Researcher: The target is YtxJ, a bacterial redox-active protein of the bacillithiol system, and the binder is an 81-residue minibinder.

Target sequence: MAASEASPVFLYKHSTVCPVSGAALQRLRAFLKQAPPGTPEVLMVKVIESRPVSNAIARTLGVKHESPQLILVRDRRAAWSASHHAITGDAILSALSP

Starting design: QNFLDGYSQKEQIGLMLTDLLDYGYSKKELKELFKDENKTKKNFKRVIKEAKKDKRLFRRLKKFYKSIDMRRLKRFVKKNL

The predicted pose of the binder on its target:
Amino acid sequence: MAASEASPVFLYKHSTVCPVSGAALQRLRAFLKQAPPGTPEVLMVKVIESRPVSNAIARTLGVKHESPQLILVRDRRAAWSASHHAITGDAILSALSP
Amino acid sequence: QNFLDGYSQKEQIGLMLTDLLDYGYSKKELKELFKDENKTKKNFKRVIKEAKKDKRLFRRLKKFYKSIDMRRLKRFVKKNL
Repeated sequence: MAASEASPVFLYKHSTVCPVSGAALQRLRAFLKQAPPGTPEVLMVKVIESRPVSNAIARTLGVKHESPQLILVRDRRAAWSASHHAITGDAILSALSP
Repeated sequence: QNFLDGYSQKEQIGLMLTDLLDYGYSKKELKELFKDENKTKKNFKRVIKEAKKDKRLFRRLKKFYKSIDMRRLKRFVKKNL
């Protein structure tokens, strides 16, 4: 959260036991390989292994917890989020567009 | 149909186990609860009853219970937890 004060960041909540998260991670990685310069950094949170961090994200940003979930944080606020099937390269590009 | 539309059995099981782990169950507890398909329905119903105070989780668990094949749940837990 503090990192978003200088520039936006993505927080990605990942479940290590769930095939839905595995598929979303594959799509996220594919996007990042070809992402334009200036694309915000992606910080991964493993929701089972780092539960206090995952809970703090939901509490602090006021975003209902889901997994997998990708949250764009700008100015310490959740500017956008997507979960499950909605985590796609097109959705990320749309979220970054003016 | 519902939020489970379009998910395979493996995906539904993964979502359900993640919900339970998020709620506070350990991997060890989940292995024990779901290792024996003869007891899995009873144990799942107990888990649903324990979740009554969290309305969203309660509704999701009831839908998982109706949709998930208990033999597949056992195999998934043995392989992945």

How does the design sit?

Modeller: All structures and binding outcomes here come from computation, with nothing measured. The binder's first helix runs across the site. Its Glu11 meets target Val20, Leu15 meets target Cys18 and Val20, and Leu21 lies against target Val17 and Ile48, with a backbone hydrogen bond to Arg51. Binder Thr18 and Asp22 hydrogen-bond to target Ser15 and His65, respectively.

Around that helix, binder Tyr7 rests on target Val20 and His85, Phe76 on Pro19, and Leu81 on Val17. Binder Arg56 forms a salt bridge with target Glu66. Each step is compared with the baseline, the best design so far.

Researcher: What happens with R56M, F76Y and L81Q?

Modeller: The calculation strongly disfavors them, and no reliable pose emerges. Methionine cannot keep the salt bridge to target Glu66, while the other mutations add polar groups where the binder covers target Pro19 and Val17. Any of these could contribute.

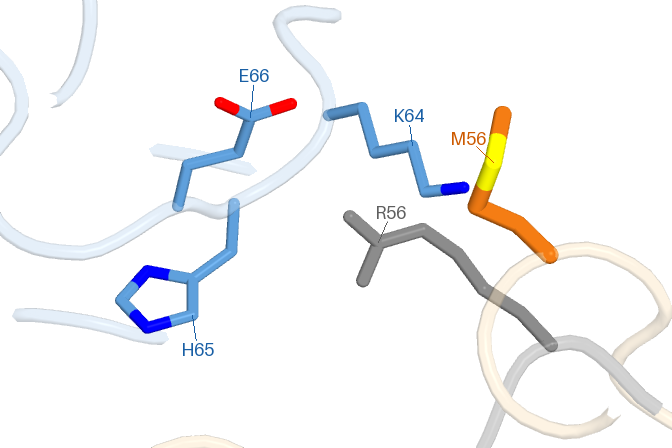
R56M is shown near target Lys64, His65 and Glu66, with the old side chain gray, the new one orange and target residues blue. Throughout, dashed lines are the polar contacts of just the one model drawn; the discussion ignores those that don't recur across predictions.

Researcher: And K27L alone?

Modeller: It is expected to hurt, and the binder's placement becomes uncertain. Lys27, in the second helix, only grazes target Val17 and Glu49. Its positive charge may complement that glutamate, but so faint a contact explains little.

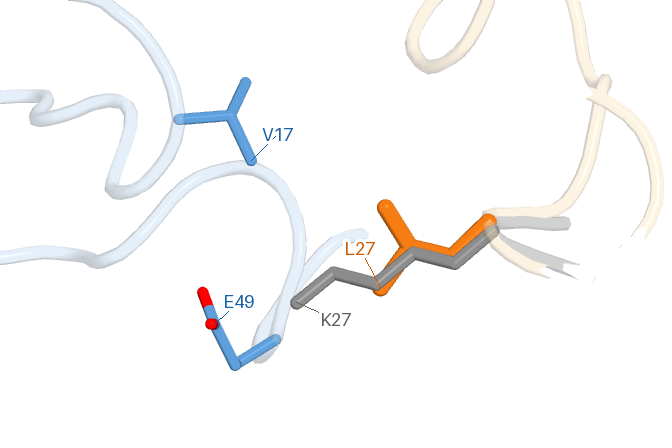
K27L is shown with target Val17 and Glu49.

Researcher: How about G14A, T18Q and R56K?

Modeller: Predicted affinity decreases sharply, with no dependable complex. Binder Gly14 lies close to target Val17, Cys18 and Pro19, where even a methyl group might crowd. Glutamine could be too long to reproduce Thr18's hydrogen bond to target Ser15. Lysine keeps the charge at 56, but the three effects cannot be separated.

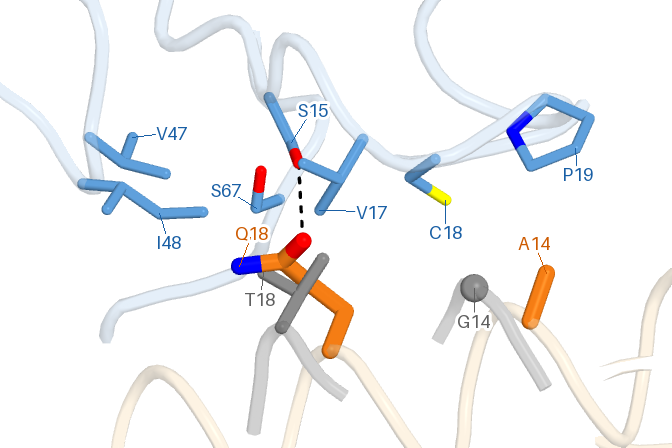
T18Q and G14A are shown near target Ser15, Val17, Cys18 and Pro19.

Researcher: What do E11F, T18Y and F76L do?

Modeller: They make a much poorer predicted binder, which cannot be placed with confidence. Two large rings enter the first helix, opposite target Val20 and Ser15, while the ring over target Pro19 disappears. A mismatch in shape is plausible.

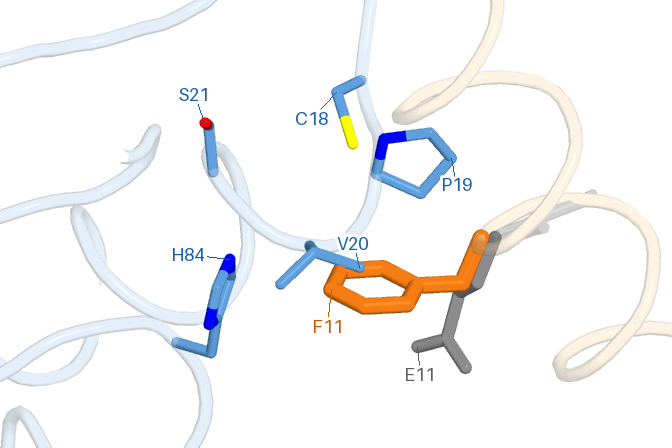
E11F, laid onto the baseline pose, is shown near target Cys18, Pro19 and Val20.

Researcher: Take Y7D, T18Q and G24Q.

Modeller: These are predicted to impair binding severely, leaving the pose unresolved. Aspartate replaces the ring covering target Val20 and His85 with a small charged group. The threonine that bonds to target Ser15 is replaced again, and a loop glycine near target Arg51 loses its backbone freedom. None can be blamed alone.

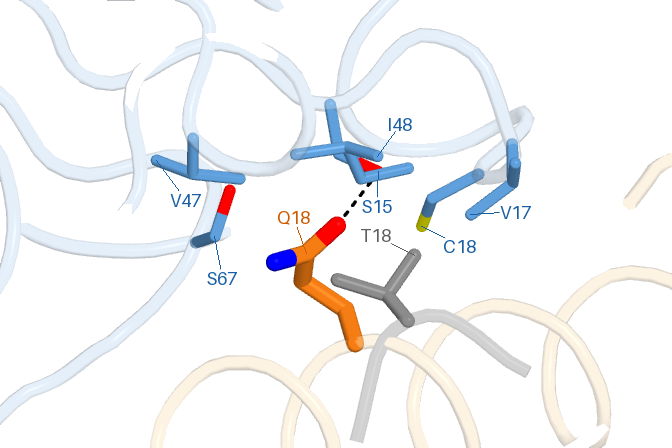
T18Q is shown near target Ser15, Val17 and Cys18.

Researcher: What about Y7F?

Modeller: Predicted affinity increases, and this becomes the baseline. Phenylalanine keeps tyrosine's contacts with target Val20 and His85 and adds His84. Without the hydroxyl, the ring may settle more easily against the valine and histidines. Elsewhere, binder Arg60 gains a salt bridge to target Glu66, which could also contribute.

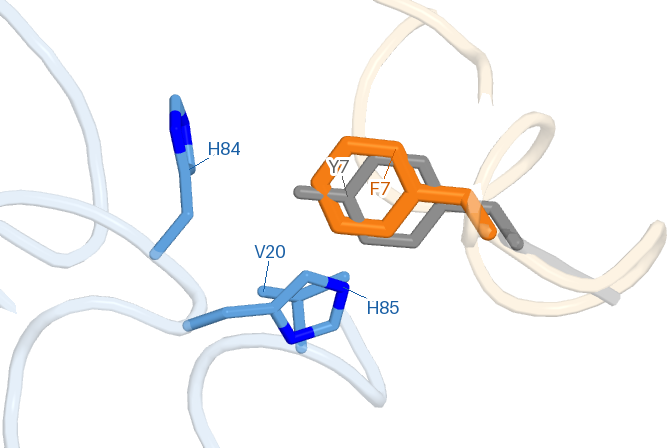
Y7F is shown with target Val20, His84 and His85.

Researcher: How do D22Y, T40A and R56E fare?

Modeller: The calculation favors them, so all three carry forward. Where Asp22 offers a hydrogen bond to target His65, tyrosine lies against target Val47, Arg51, Ser54, Asn55 and His65. It hydrogen-bonds to Ser54 and Asn55, and through its backbone to Arg51. A ring with a polar tip seems suited to this mixed surface.

Binder Arg56 bonds to target Glu66 and the His65 backbone, but sits beside the like-charged Lys64. Glutamate gives up those bonds and forms a salt bridge with that lysine. Binder Arg60 also loses its bridge, and position 40 stays off the interface. Tyr22 is a plausible source of the gain, though it is not isolated.

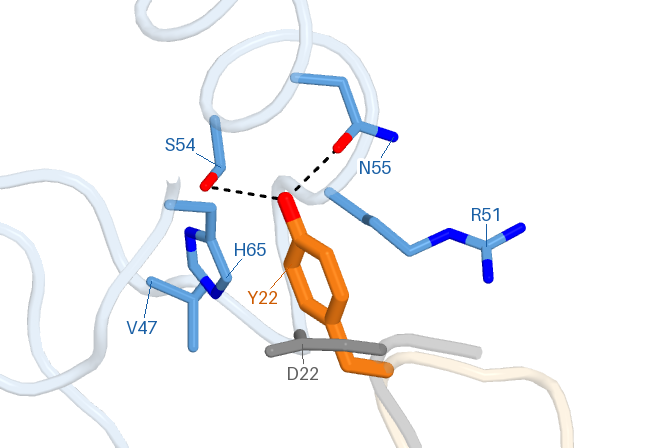
D22Y is shown with target Val47, Arg51, Ser54, Asn55 and His65.

Researcher: What does R72K do?

Modeller: Predicted binding is essentially unchanged, and the baseline stays. This fifth-helix position keeps its positive charge, and neither side chain engages the target consistently.

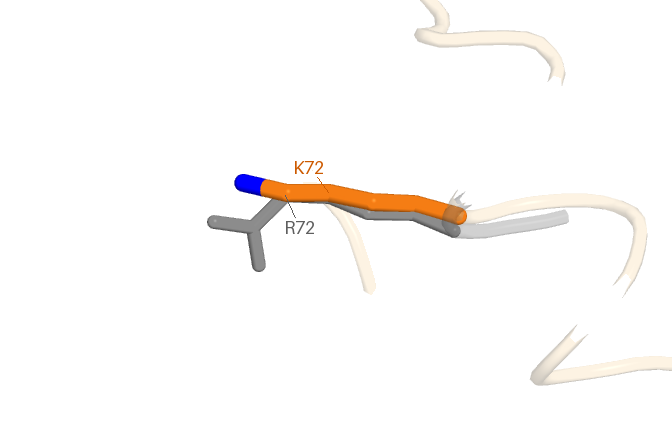
R72K is shown with no target residue near enough to draw.

Researcher: And S26D, S67R and K74R?

Modeller: The calculation is about neutral on them, so they are not kept. None of these binder positions has a lasting target contact before or after, which probably explains why the added charges are tolerated.

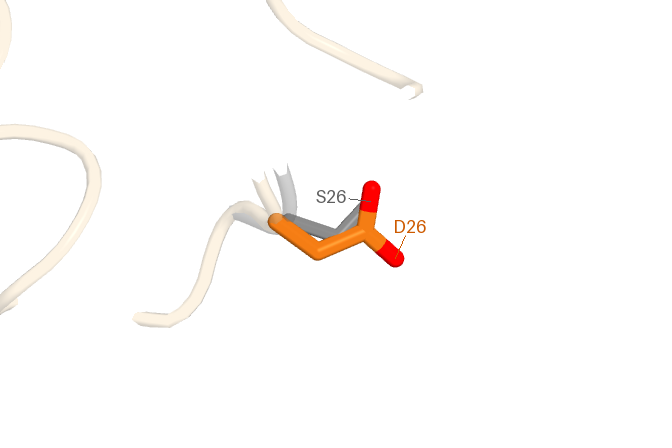
S26D is shown with no target residue close enough to include.

Researcher: What comes of L81E?

Modeller: It is expected to hurt badly. The binder's terminal leucine rests on target Val17, whereas glutamate makes no stable contact. The pose shifts, and binder Tyr22 loses its packing against target Asn55. That suggests the small hydrophobic contact helps hold the whole binder in register.

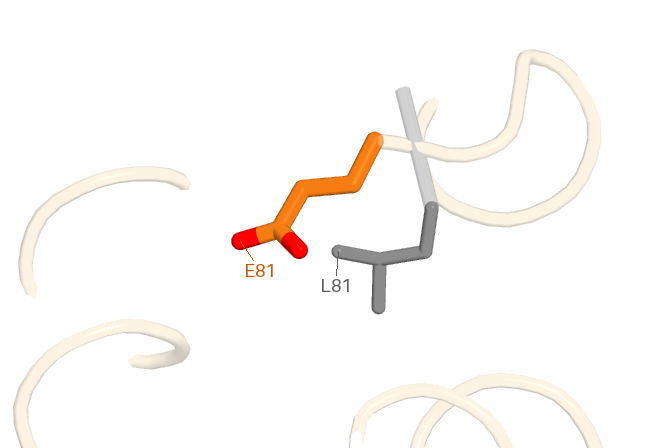
L81E is shown with the old binder laid onto the new pose and no target residue near enough to draw.

Researcher: Consider K10I, T18V and R60Y.

Modeller: The combination is heavily disfavored and yields no trustworthy pose. Valine resembles binder Thr18 in shape but lacks the hydroxyl for bonding to target Ser15. That is a reasonable suspect, since Lys10 only brushes target Pro19 and Arg60 has no regular partner in this baseline, but the other mutations may matter too.

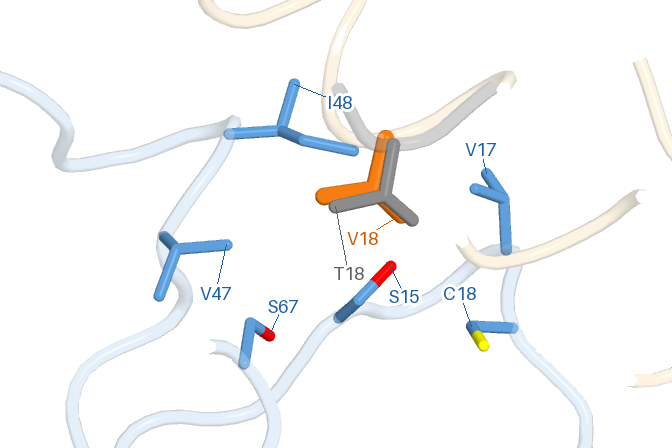
T18V, laid onto the baseline pose, is shown near target Ser15, Val17 and Cys18.

Researcher: What about E11P, L15V and L21I?

Modeller: Predicted affinity falls steeply, and the model finds no settled arrangement. All three alter the first helix. Proline removes a backbone hydrogen-bond donor, and valine and isoleucine suit helices less well than leucine. They may also fit poorly where Leu15 reaches target Cys18 and Val20 and Leu21 reaches target Val17 and Ile48.

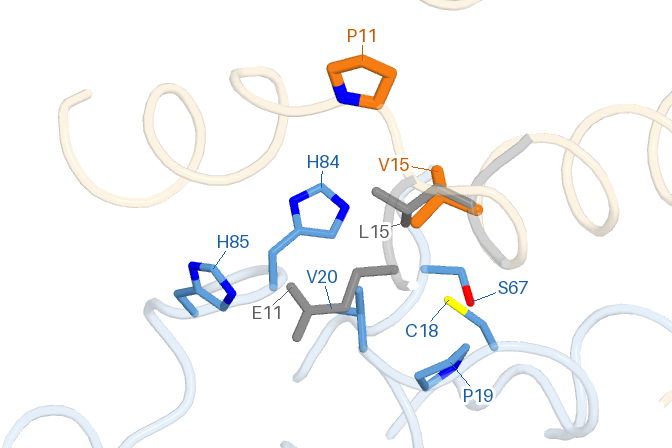
L15V and E11P, laid onto the baseline pose, are shown near target Cys18, Pro19 and Val20.

Researcher: And L15H by itself?

Modeller: That is a far poorer predicted binder. Histidine keeps leucine's contacts with target Cys18 and Val20 and even adds His84. A flat, polar ring probably suits this hydrophobic spot less well than leucine, so touching more of the target need not help.

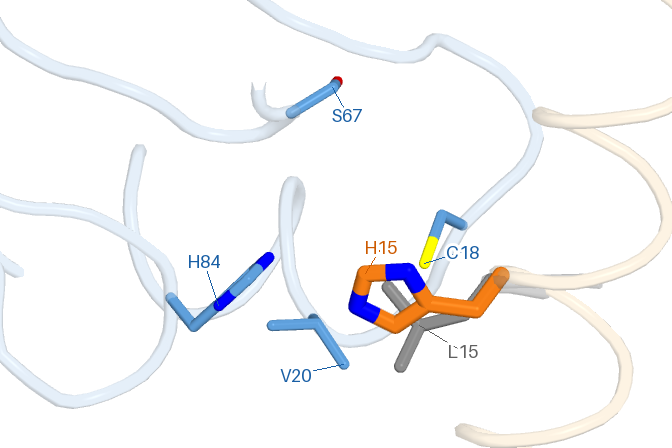
L15H is shown with target Cys18, Val20, Ser67 and His84.

Researcher: How does E11L fare?

Modeller: It is predicted to impair binding greatly, and the pose becomes unreliable. Binder Glu11 lies against target Val20, so leucine looks like a natural partner. That contact does not explain the loss.

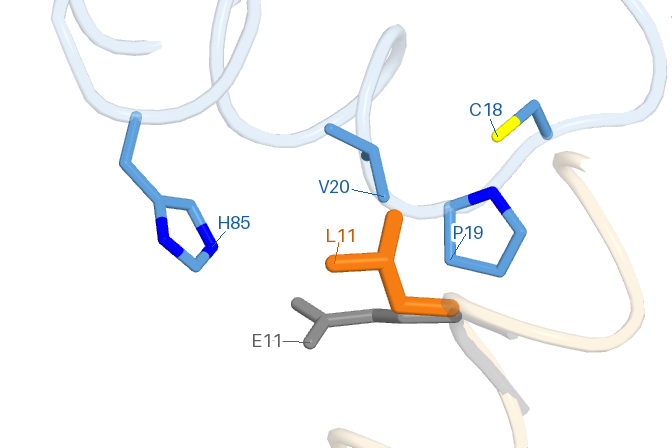
E11L, laid onto the baseline pose, is shown near target Cys18, Pro19, Val20 and His85.

Researcher: What happens with K63L, F64Y and K74R?

Modeller: They are expected to help, and all three join the baseline. None touches the target consistently before or after. However, binder Arg60 regains its salt bridge with target Glu66, while also coming near the like-charged Lys64. Positions 63 and 64 share Arg60's helix and may adjust how it sits, but no single mutation can take the credit.

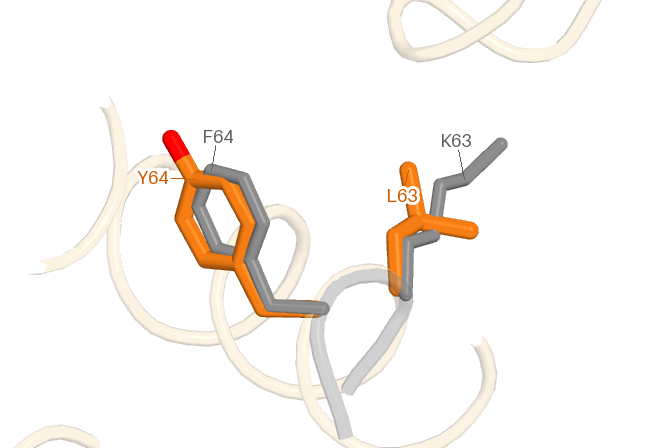
K63L and F64Y are shown with no target residue near enough to draw.

Researcher: How about F7L, Y23F and R60E?

Modeller: Predicted affinity drops a long way. Binder Phe7 covers target Val20, His84 and His85, whereas leucine only skims His85. Glutamate at 60 loses the bridge to target Glu66, which it would tend to repel. Position 23 stays marginally in touch with target Arg51, so the other two look the likelier causes.

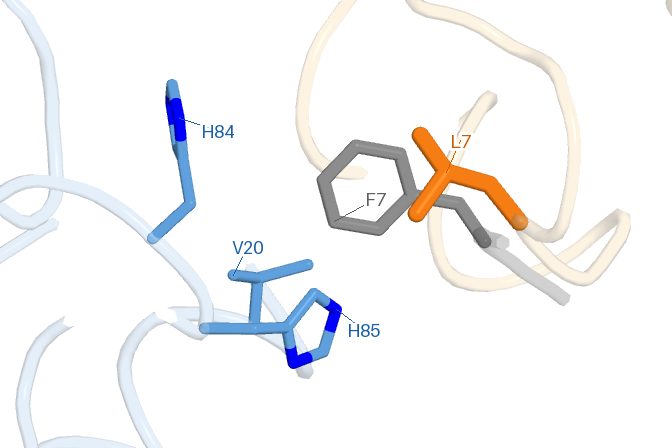
F7L is shown with target Val20, His84 and His85.

Researcher: And F7E, L15W and Y22Q?

Modeller: The calculation strongly disfavors the set and gives no credible complex. The binder loses the ring beside target His84 and His85 and the ring beside target Ser54 and Asn55. Tryptophan may also be too bulky against target Cys18 and Val20. Their individual costs are unknown.

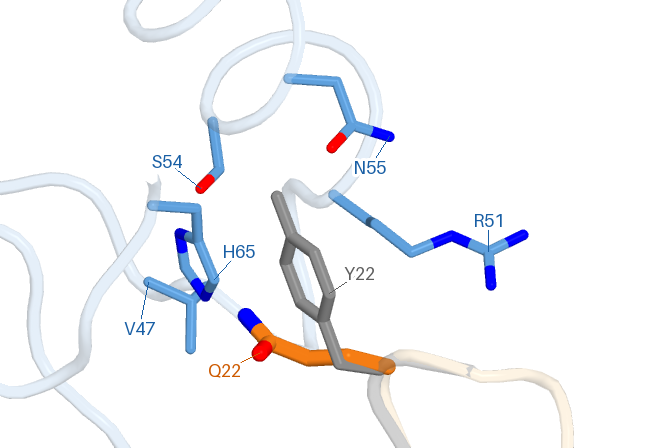
Y22Q, laid onto the baseline pose, is shown with target Val47, Arg51, Ser54, Asn55 and His65.

Researcher: What does E11R do?

Modeller: It makes a much poorer predicted binder, again without a dependable pose. Both a hydrophobic and a positive replacement for binder Glu11 are therefore disfavored on their own. Its negative charge or its shape may matter, though the contact with target Val20 does not reveal why.

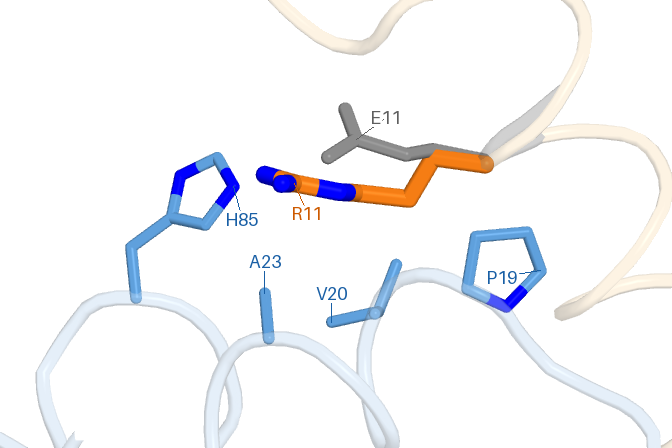
E11R, laid onto the baseline pose, is shown near target Pro19, Val20, Ala23 and His85.

Researcher: Which design comes out best overall?

Modeller: The one carrying Y7F, D22Y, T40A, R56E, K63L, F64Y and K74R. It is a far better predicted binder than the start, with a confidently modelled interface.

Final design: QNFLDGFSQKEQIGLMLTDLLYYGYSKKELKELFKDENKAKKNFKRVIKEAKKDKELFRRLKLYYKSIDMRRLRRFVKKNL

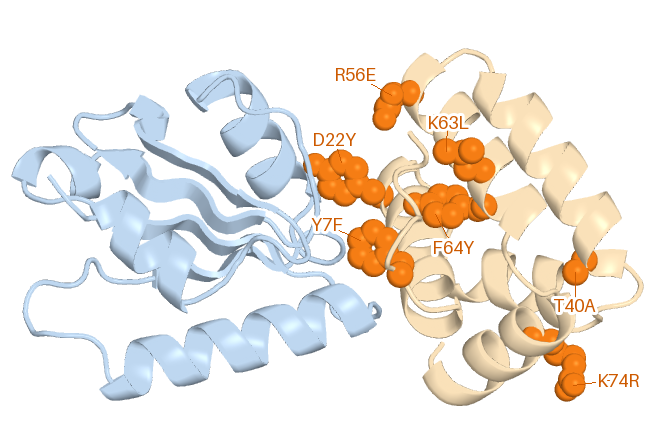
The final complex is shown with the target pale blue, the binder pale orange and side chains that differ from the start as orange spheres.

Researcher: So what does this target want from a binder?

Modeller: The predictions favor hydrophobic cover for the target stretch from Val17 to Val20. Single mutations support phenylalanine at binder position 7, against target Val20, His84 and His85, leucine at 15, against Cys18 and Val20, and leucine at 81, against Val17. They also favor keeping binder Glu11 and Lys27, for less clear reasons.

From combined mutations, and so less certainly, they favor binder Tyr22 for packing and hydrogen bonds around target Ser54 and Asn55, and Thr18 for its bond to target Ser15. Binder Leu21 and Phe76 extend the hydrophobic cover, while Glu56 and Arg60 pair opposite charges with target Lys64 and Glu66.

The predictions argue against polar or charged replacements for the leucines at 15 and 81, against leucine or arginine at 11, and, more tentatively, against losing the rings at 7 and 22 or changing Thr18.